A lone tryptophan sits among the charged and hydrophobic side chains of a mostly helical patch on our target, a bacterial hemoglobin from Rhodobacterales. The binder is an antibody Fv, with VH and VL each numbered sequentially. The structures and binding effects described here may be believable, but all are computed and none is measured.

The target sequence: MAIDDSDIRLVRKGWATAVAAADQTAQSFYANLFRIAPGTRPLFREDIDVQGRKLVETLDFIVDHLDELDTLLPAARDLAIRHTAYGVQTEHYDHVGTALITTLQDLLGRDFTDEDQAAWTRVYGTLSGQMIAATSA

The starting Fv: VH: QVQLKESGPGLVAPSQSLSITCTVSGFELMMLEVSWIRQPPGKGLEWLGVIKAGGSTAYNSAFLSRLSISKDNSKSQVFLKMNSLQTDDTAIYYCVRQSKSLPSVWGAGTTVTVSS VL: DVLMTQTPLSLPVSLGDQASISCRSSQSLEDKYGETLLEWYLQKPGQSPQLLIYKASIRASGVPDRFSGSGSGTDFTLKINRVEAEDLGLYYCFQHSHVPYTFGGGTKLEIK

Predicted structure:
Amino acid sequence: MAIDDSDIRLVRKGWATAVAAADQTAQSFYANLFRIAPGTRPLFREDIDVQGRKLVETLDFIVDHLDELDTLLPAARDLAIRHTAYGVQTEHYDHVGTALITTLQDLLGRDFTDEDQAAWTRVYGTLSGQMIAATSA
Amino acid sequence: QVQLKESGPGLVAPSQSLSITCTVSGFELMMLEVSWIRQPPGKGLEWLGVIKAGGSTAYNSAFLSRLSISKDNSKSQVFLKMNSLQTDDTAIYYCVRQSKSLPSVWGAGTTVTVSS
Amino acid sequence: DVLMTQTPLSLPVSLGDQASISCRSSQSLEDKYGETLLEWYLQKPGQSPQLLIYKASIRASGVPDRFSGSGSGTDFTLKINRVEAEDLGLYYCFQHSHVPYTFGGGTKLEIK
């Protein structure tokens, strides 16, 4: 598996803006997720500020290692396995992806082009596919 | 609330080994990297080395022969070991969380004095 | 190893002046994805270093907007628009684009 260099560039560009406003990004993500998929709310047992910090750190790790898959994939698989213990289901990954992309659109506006969205969609799809596969083995 | 806290011996005799533990909270060691940085009295900042999220290390070439960095992800601890201390190894030692996208976060530092 | 050269070594100013500190790297700090991992620090007497700027141009949380970072490739600048008394101290640049990571030698910002 390899992630295209042009996608890595676009994802890191958008992430740089989002992480500079990390609290706003996390708050917007959870607002979008709970609007899109209200049934996901019980999966978040800690307060939202703590969950927000964990979200930002996890996304930063992922974005930082898109070109280092031998480090990224074991950590992503471990994360996916731990989430099944919390009741996370396969369909929740789709809701998370939609919420994340919506959050980036909201934050970046015109700076989040169709090409940016396509890059984020491909990268998320690749990684969520690996995470889902790890829980099915 | 990312925090890093260094715990070291304070005073070490010359030729002995230094061990410092960095205990972290508010982030996952398996996801972020930690550097060790020191500052001798009246001098500039010196980067010593890093342990990366995946566990690989890189070191300042001046310290390569006597420095090792390791970690225990489950205990949220990073360890610095430095052999053959001399008086010019007297410094404040910091652990620092680093990331390509997130701002660096520093511990408060621990002072190590190398003296007979 | 990437050498980080700061100029000037000492920068005497009057309060209210604009100050500019240069940091030059011996090789490009930009990777093939456009990332530049260059940080600026202020160390006040008796204190730990304080992060001012990361990724060459992004202000850390709580840092006043009179601080700005700019530059790319090998040449980087920290500007202070109107120097205040709390800005006095030692400034360092730091790169973590290439292992081993390296600091600049420091610039002392002090009153004329």
């Amino acid at each position: 598996m390899a992630i295209d260099d042009s996608d890595i560039r676009l994802v890191r560009k958008g992430w740089a803006t989002a992480v500079a406003a990390a609290d706003q990004t996390a708050q917007s993500f959870y607002a979008n997720l709970f609007r899109i998929a209200p049934g996901t709310r019980p999966l978040f047992r800690e307060d939202i500020d703590v969950q927000g910090r964990k979200l930002v750190e996890t996304l930063d790790f992922i974005v930082d290692h898109l070109d280092e898959l031998d480090t990224l994939l074991p950590a992503a698989r471990d994360l996916a396995i731990r989430h099944t213990a919390y009741g996370v289901q396969t369909e929740h990954y789709d809701h998370v992806g939609t919420a994340l992309i919506t959050t980036l659109q909201d934050l970046l506006g015109r700076d989040f082009t169709d090409e940016d969205q396509a890059a984020w969609t491909r990268v998320y799809g690749t990684l969520s596919g690996q995470m889902i596969a790890a829980t099915s083995a | 609330q990312v925090q890093l806290k260094e715990s070291g011996p304070g005073l070490v005799a010359p030729s002995q080994s230094l061990s410092i533990t960095c205990t972290v909270s508010g982030f996952e060691l398996m996801m972020l990297e930690v550097s060790w940085i020191r500052q001798p009295p009246g001098k500039g900042l010196e980067w010593l080395g890093v342990i990366k999220a995946g566990g690989s290390t890189a070191y300042n070439s001046a310290f390569l022969s006597r420095l090792s960095i390791s970690k225990d992800n489950s205990k949220s601890q990073v360890f610095l070991k430095m052999n053959s201390l001399q008086t010019d190894d007297t410094a404040i030692y910091y652990c620092v969380r680093q990331s390509k996208s997130l701002p660096s976060v520093w511990g408060a530092g621990t002072t190590v004095t190398v003296s007979s | 190893d990437v050498l980080m050269t700061q100029t000037p070594l000492s920068l005497p100013v009057s309060l209210g002046d604009q100050a500019s500190i240069s940091c030059r790297s011996s090789q490009s700090l930009e990777d093939k994805y456009g990332e530049t991992l260059l940080e600026w620090y202020l160390q006040k007497p008796g204190q730990s270093p304080q992060l001012l700027i990361y990724k060459a141009s992004i202000r850390a949380s709580g840092v006043p907007d009179r601080f700005s970072g700019s530059g790319s490739g090998t040449d980087f600048t920290l500007k202070i628009n109107r120097v205040e008394a709390e800005d006095l101290g030692l400034y360092y640049c730091f790169q973590h684009s290439h292992v081993p990571y390296t600091f600049g030698g420091g610039t002392k910002l002090e009153i004329k």

The first variant changes K to L at position 32 of VL, in CDR-L1. The starting Fv cannot be placed reliably on the target, so the lysine has no assignable contacts. The variant scores below the start and is just as hard to place, leaving no structural explanation. The lysine stays.

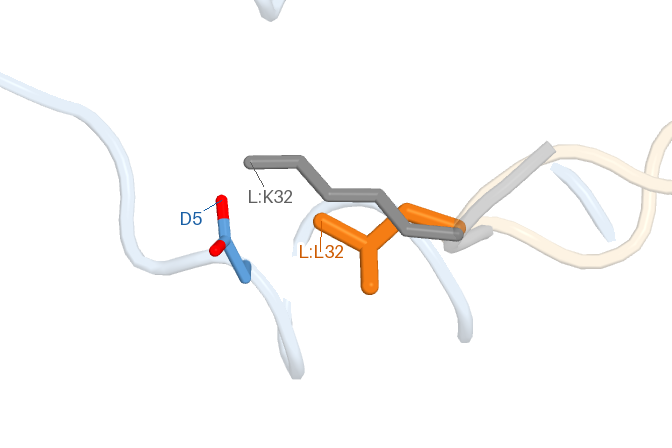
K to L at VL position 32 near target D5, with the old side chain gray, the new one orange and the target blue. Throughout, dashed lines are the polar contacts of just the one model drawn; the text counts only contacts that most of the models share.

Next comes K to R at position 100 of VH, in CDR-H3, again with no known contacts for the lysine. This variant is predicted to bind more tightly and becomes the running best. A definite pose now emerges, in which VH R100 forms a salt bridge with target D64 and lies against target R12 despite their like charges. Flat guanidinium groups can stack when a carboxylate is nearby, which may be arginine's advantage here.

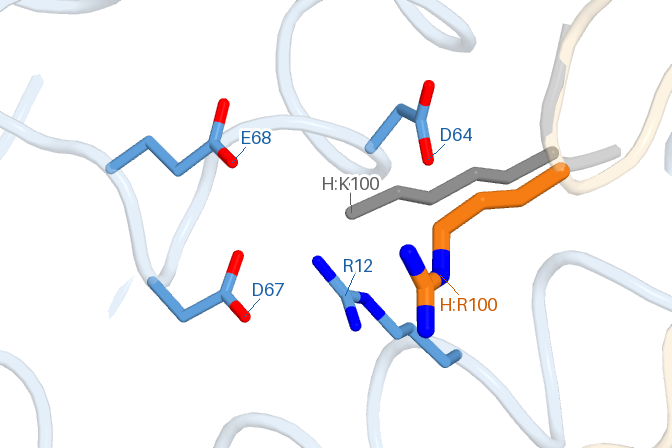
K to R at VH position 100, with target R12, D64, D67 and E68.

R to Y at position 100 of VH replaces that arginine, the partner of target R12 and D64. The variant scores far below the running best and has no dependable pose. Tyrosine offers a flat face without a charge, so the salt bridge probably matters.

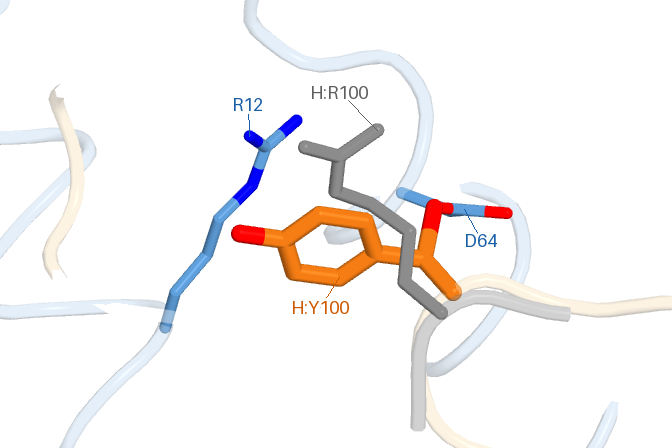
R to Y at VH position 100, with target R12 and D64.

Further along CDR-H3, a leucine rests against target V19 and D60. With L to D at position 102 of VH, the Fv is predicted to bind much more weakly, and its placement becomes uncertain. A carboxylate here would likely repel D60 while giving V19 little hydrophobic cover.

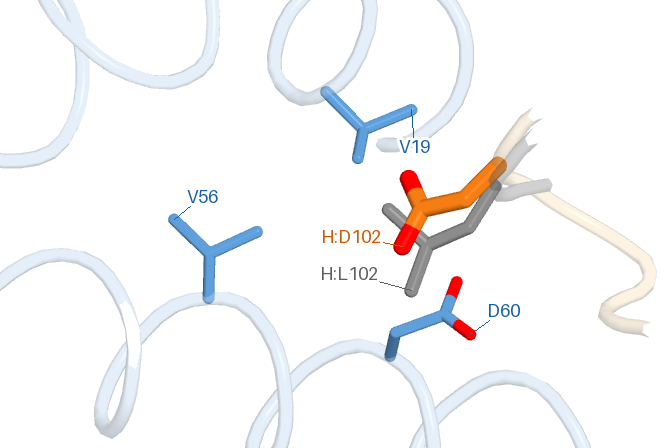
L to D at VH position 102, overlaid on the earlier pose with target V19, V56 and D60.

In CDR-L1, E to L at position 30 of VL replaces a glutamate that makes no consistent contact with the target. The result scores below the running best. The leucine makes none either, so the contacts do not explain the drop.

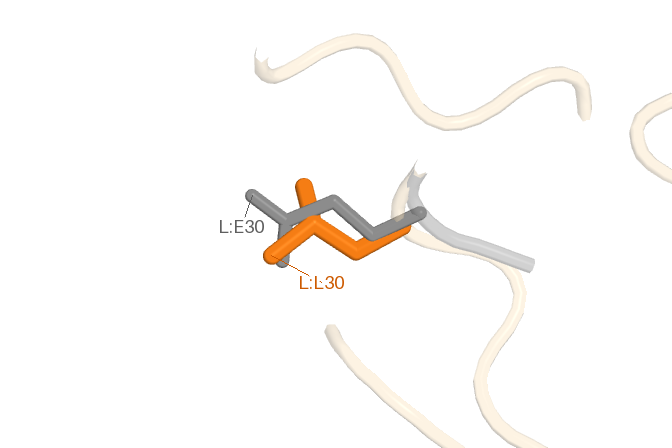
E to L at VL position 30, with no target residue near enough to draw.

S to G at position 101 of VH alters a CDR-H3 serine that hydrogen-bonds to target D60. Predicted binding is much weaker, and no pose can be trusted. Glycine lacks the hydroxyl and may also loosen the loop.

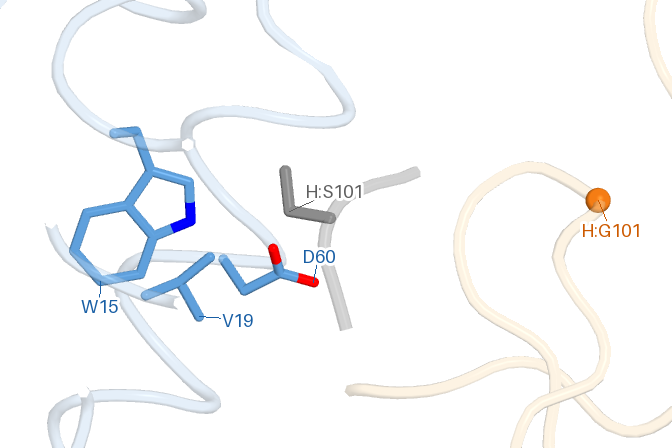
S to G at VH position 101, overlaid on the earlier pose with target W15, V19 and D60.

The next mutation is K to S at position 52 of VH, where the CDR-H2 lysine has no regular partner on the target. This variant scores far below the running best and no longer settles into a clear pose. The lysine might contribute through loop shape or longer-range charge, but no direct contact accounts for the result.

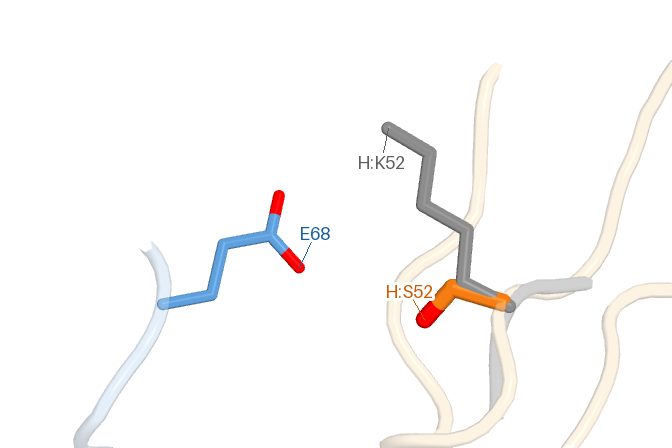
K to S at VH position 52, overlaid on the earlier pose with target E68.

Back at the serine bonded to target D60, S to N at position 101 of VH scores about level with the running best and is not carried forward. Asparagine keeps the hydrogen bond and adds contact with target V19. Elsewhere, VH R100 stops packing against target R12, as does VL Y33 against target D5, so gains and losses may cancel.

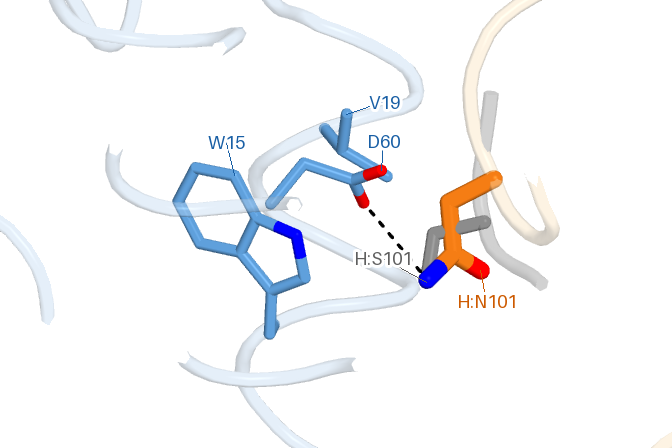
S to N at VH position 101, with target W15, V19 and D60.

S to T at position 101 of VH adds a methyl group to the same partner of target D60. The Fv is predicted to bind far more weakly, with no reliable placement. Since threonine retains a hydroxyl, I suspect that its branched beta carbon crowds the site or bends the loop.

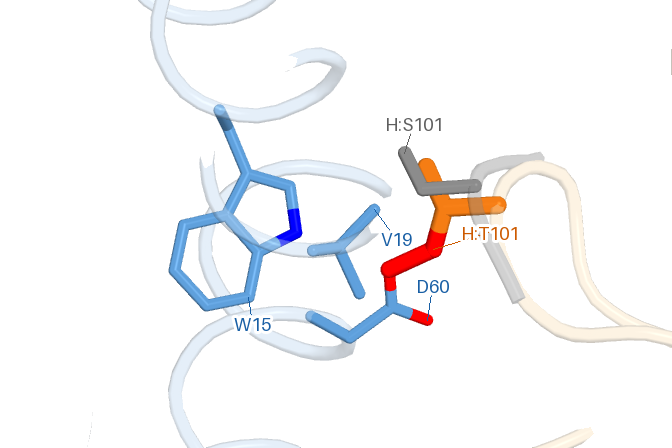
S to T at VH position 101, with target W15, V19 and D60.

In CDR-H2, G to D at position 54 of VH replaces a glycine that only grazes target T71. The variant falls far below the running best, and its pose is unresolved. So faint a contact explains little, though the turn may need glycine's backbone freedom or lack room for a charged side chain.

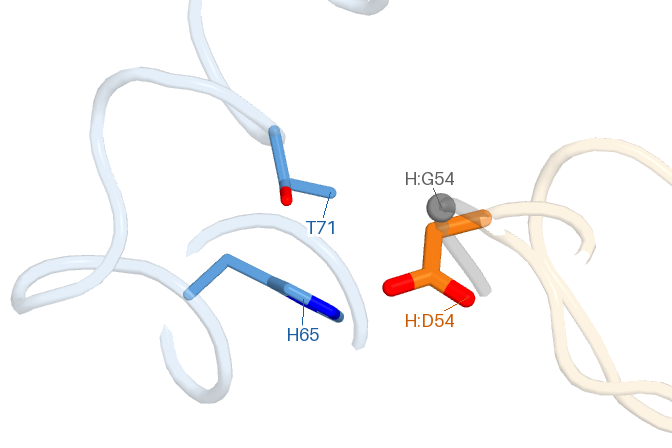
G to D at VH position 54, with target H65 and T71.

S to I at position 101 of VH again replaces the serine that bonds to target D60. It scores far below the running best, without a credible pose. Isoleucine is both nonpolar and beta-branched, and the series as a whole suggests a preference for a small polar side chain with no beta branch.

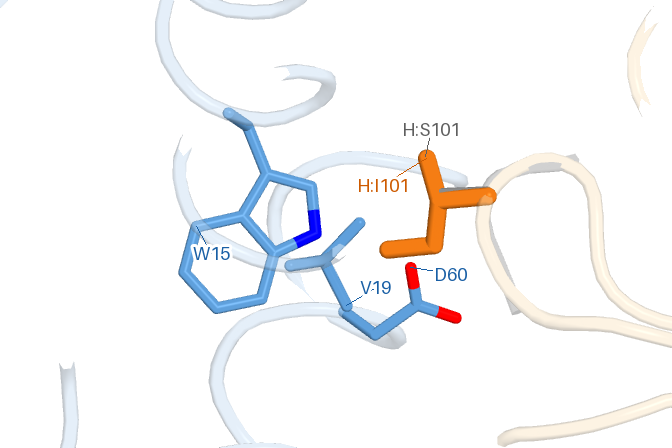
S to I at VH position 101, overlaid on the earlier pose with target W15, V19 and D60.

L to R at position 102 of VH revisits the leucine lying on target V19 and D60. This variant is predicted to bind much more tightly and becomes the running best. The arginine keeps both contacts, reaches target V56 and forms a salt bridge with target E57. VH F27 also comes to rest on target K54, E57 and T58, while VH S101 loses its hydrogen bond to D60. Arginine's long stem probably stands in for leucine while its tip complements the acidic helix, which also fits the poor showing of aspartate.

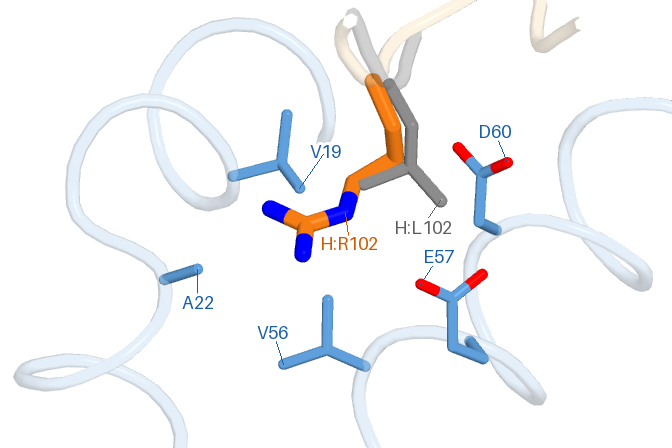
L to R at VH position 102, with target V19, A22, V56, E57 and D60.

On this background, R to W at position 100 of VH replaces the arginine still engaging target R12 and D64. Predicted binding is far weaker, and the pose becomes indeterminate. With lysine, tyrosine and tryptophan all inferior, the position seems to want positive charge and a flat group together.

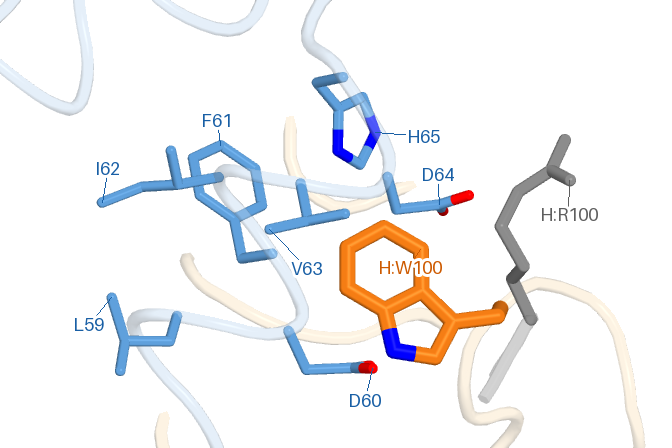
R to W at VH position 100, overlaid on the earlier pose with target L59 through H65.

In CDR-H1, M to Y at position 30 of VH exchanges a methionine that sits against target A75. The variant scores above the running best and takes its place. Tyrosine preserves that contact and hydrogen-bonds to target R82, which gives up a salt bridge with VH E28. Packing and hydrogen bonding from one fairly rigid side chain apparently outweigh that loss.

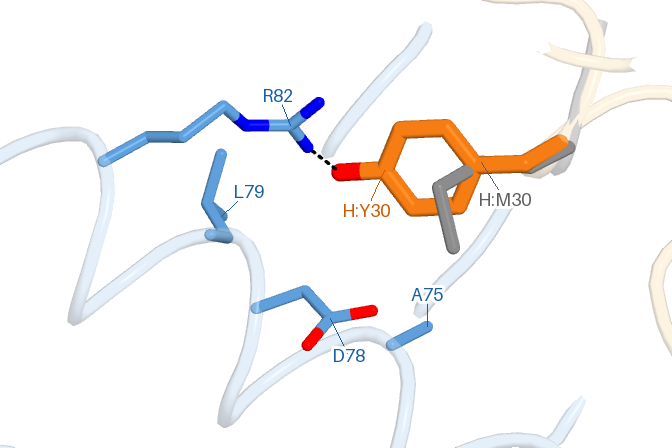
M to Y at VH position 30, with target A75, D78, L79 and R82.

Y to D at position 33 of VL changes a CDR-L1 tyrosine that nestles among target D5, I8, R9 and D67, with a hydrogen bond to D5 and a backbone hydrogen bond to R9. The Fv is predicted to bind much more weakly. Aspartate holds no lasting contact, presumably being too short and unwelcome near two target acids. The effects spread: VH Y30 loses its bond to target R82, VH E28 regains its bridge there, VH R97 loses a salt bridge with target D60, and VH E33 moves away from target D64. The tyrosine may therefore help orient the whole Fv.

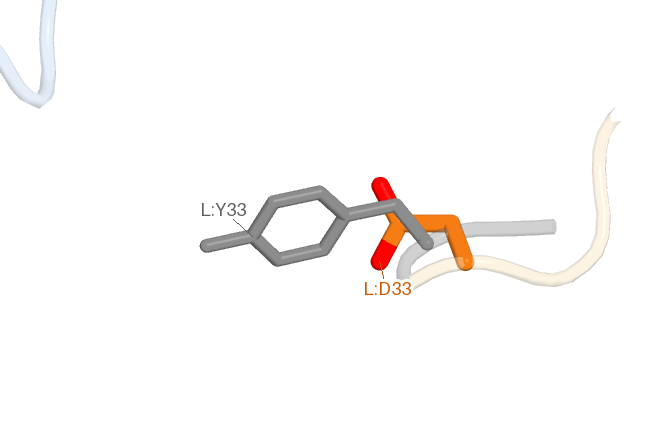
Y to D at VL position 33, with the old binder overlaid on the new pose and no target residue near enough to draw.

Nearby, E to N at position 35 of VL replaces a glutamate that just brushes target R12. This scores below the running best. Asparagine also brushes R12, but VH R100 no longer packs against that arginine. VH S101 recovers its bond to target D60 and VH E33 draws away from target D64, evidently without compensating. The negative charge may help the two arginines tolerate each other.

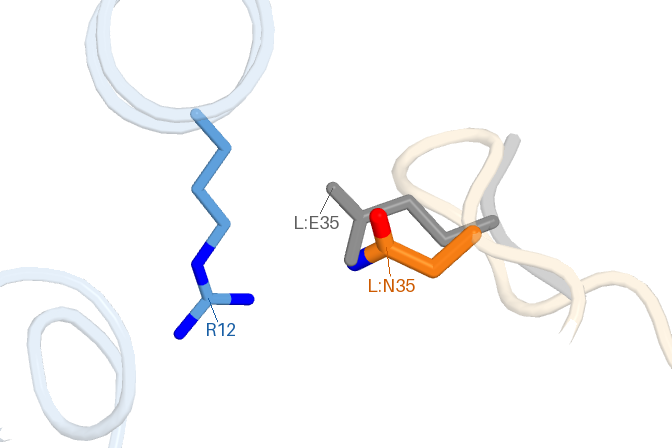
E to N at VL position 35, with target R12.

L to G at position 32 of VH removes a CDR-H1 side chain in only glancing contact with target E57. The variant scores far below the running best. Glycine makes no persistent contact, and VH F27 lifts off target K54, E57 and T58, although VH R102 gains a salt bridge with target D60. The leucine likely supports the loop that presents F27.

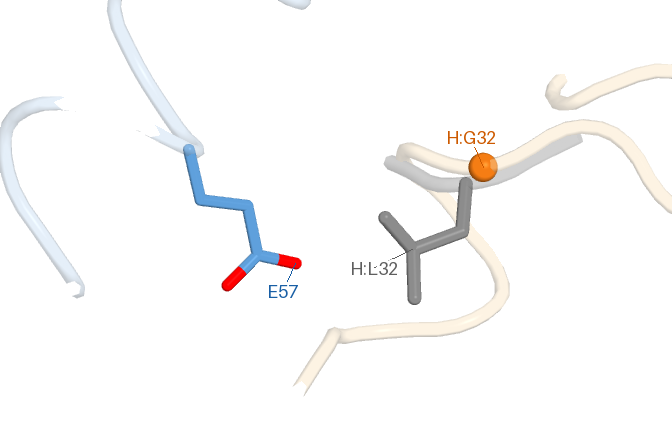
L to G at VH position 32, with target E57.

The best design overall carries three mutations, all in VH: M to Y at position 30, K to R at position 100 and L to R at position 102. It has a confidently modelled interface and is predicted to bind much more tightly than the start.

Its sequence: VH: QVQLKESGPGLVAPSQSLSITCTVSGFELYMLEVSWIRQPPGKGLEWLGVIKAGGSTAYNSAFLSRLSISKDNSKSQVFLKMNSLQTDDTAIYYCVRQSRSRPSVWGAGTTVTVSS VL: DVLMTQTPLSLPVSLGDQASISCRSSQSLEDKYGETLLEWYLQKPGQSPQLLIYKASIRASGVPDRFSGSGSGTDFTLKINRVEAEDLGLYYCFQHSHVPYTFGGGTKLEIK

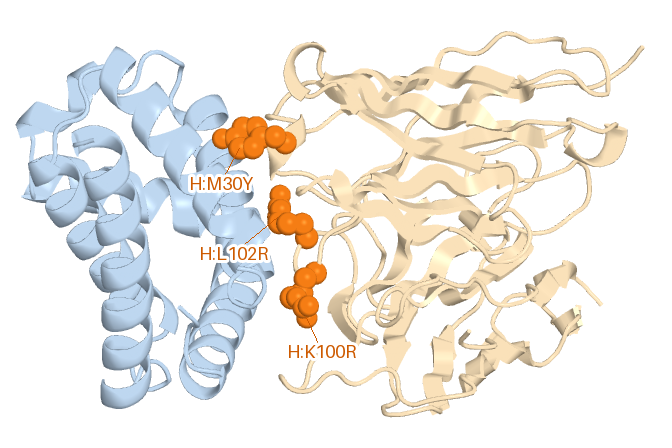
The whole final complex, with the target pale blue, the binder pale orange and the side chains that differ from the start as orange spheres.

The predictions favor, above all, arginines in CDR-H3 facing the target's acidic stripe of E57, D60 and D64. VH R100 pairs with D64, VH R102 pairs with E57 while covering target V19 and V56, and VH R97 bridges E57 and D60. Small polar residues accompany them: VH S99 hydrogen-bonds to D60, and VH position 101 accepts serine or asparagine.

Around this charged center, they favor tyrosines that both pack and hydrogen-bond, with VH Y30 at target A75 and R82, and VL Y33 at target D5, I8, R9 and D67. VL K32 adds a salt bridge to D5. VH F27, M31 and A53 supply hydrophobic contacts along the stretch from target K54 to F61, though no variant tests them directly.

They disfavor aromatics at VH position 100, glycine or beta branching at VH position 101, and aspartate at VH position 102 or VL position 33. They also caution against treating residues with little target contact as free to change, since the substitutions tried at VH L32, K52 and G54 and at VL E30 and E35 all weaken predicted binding.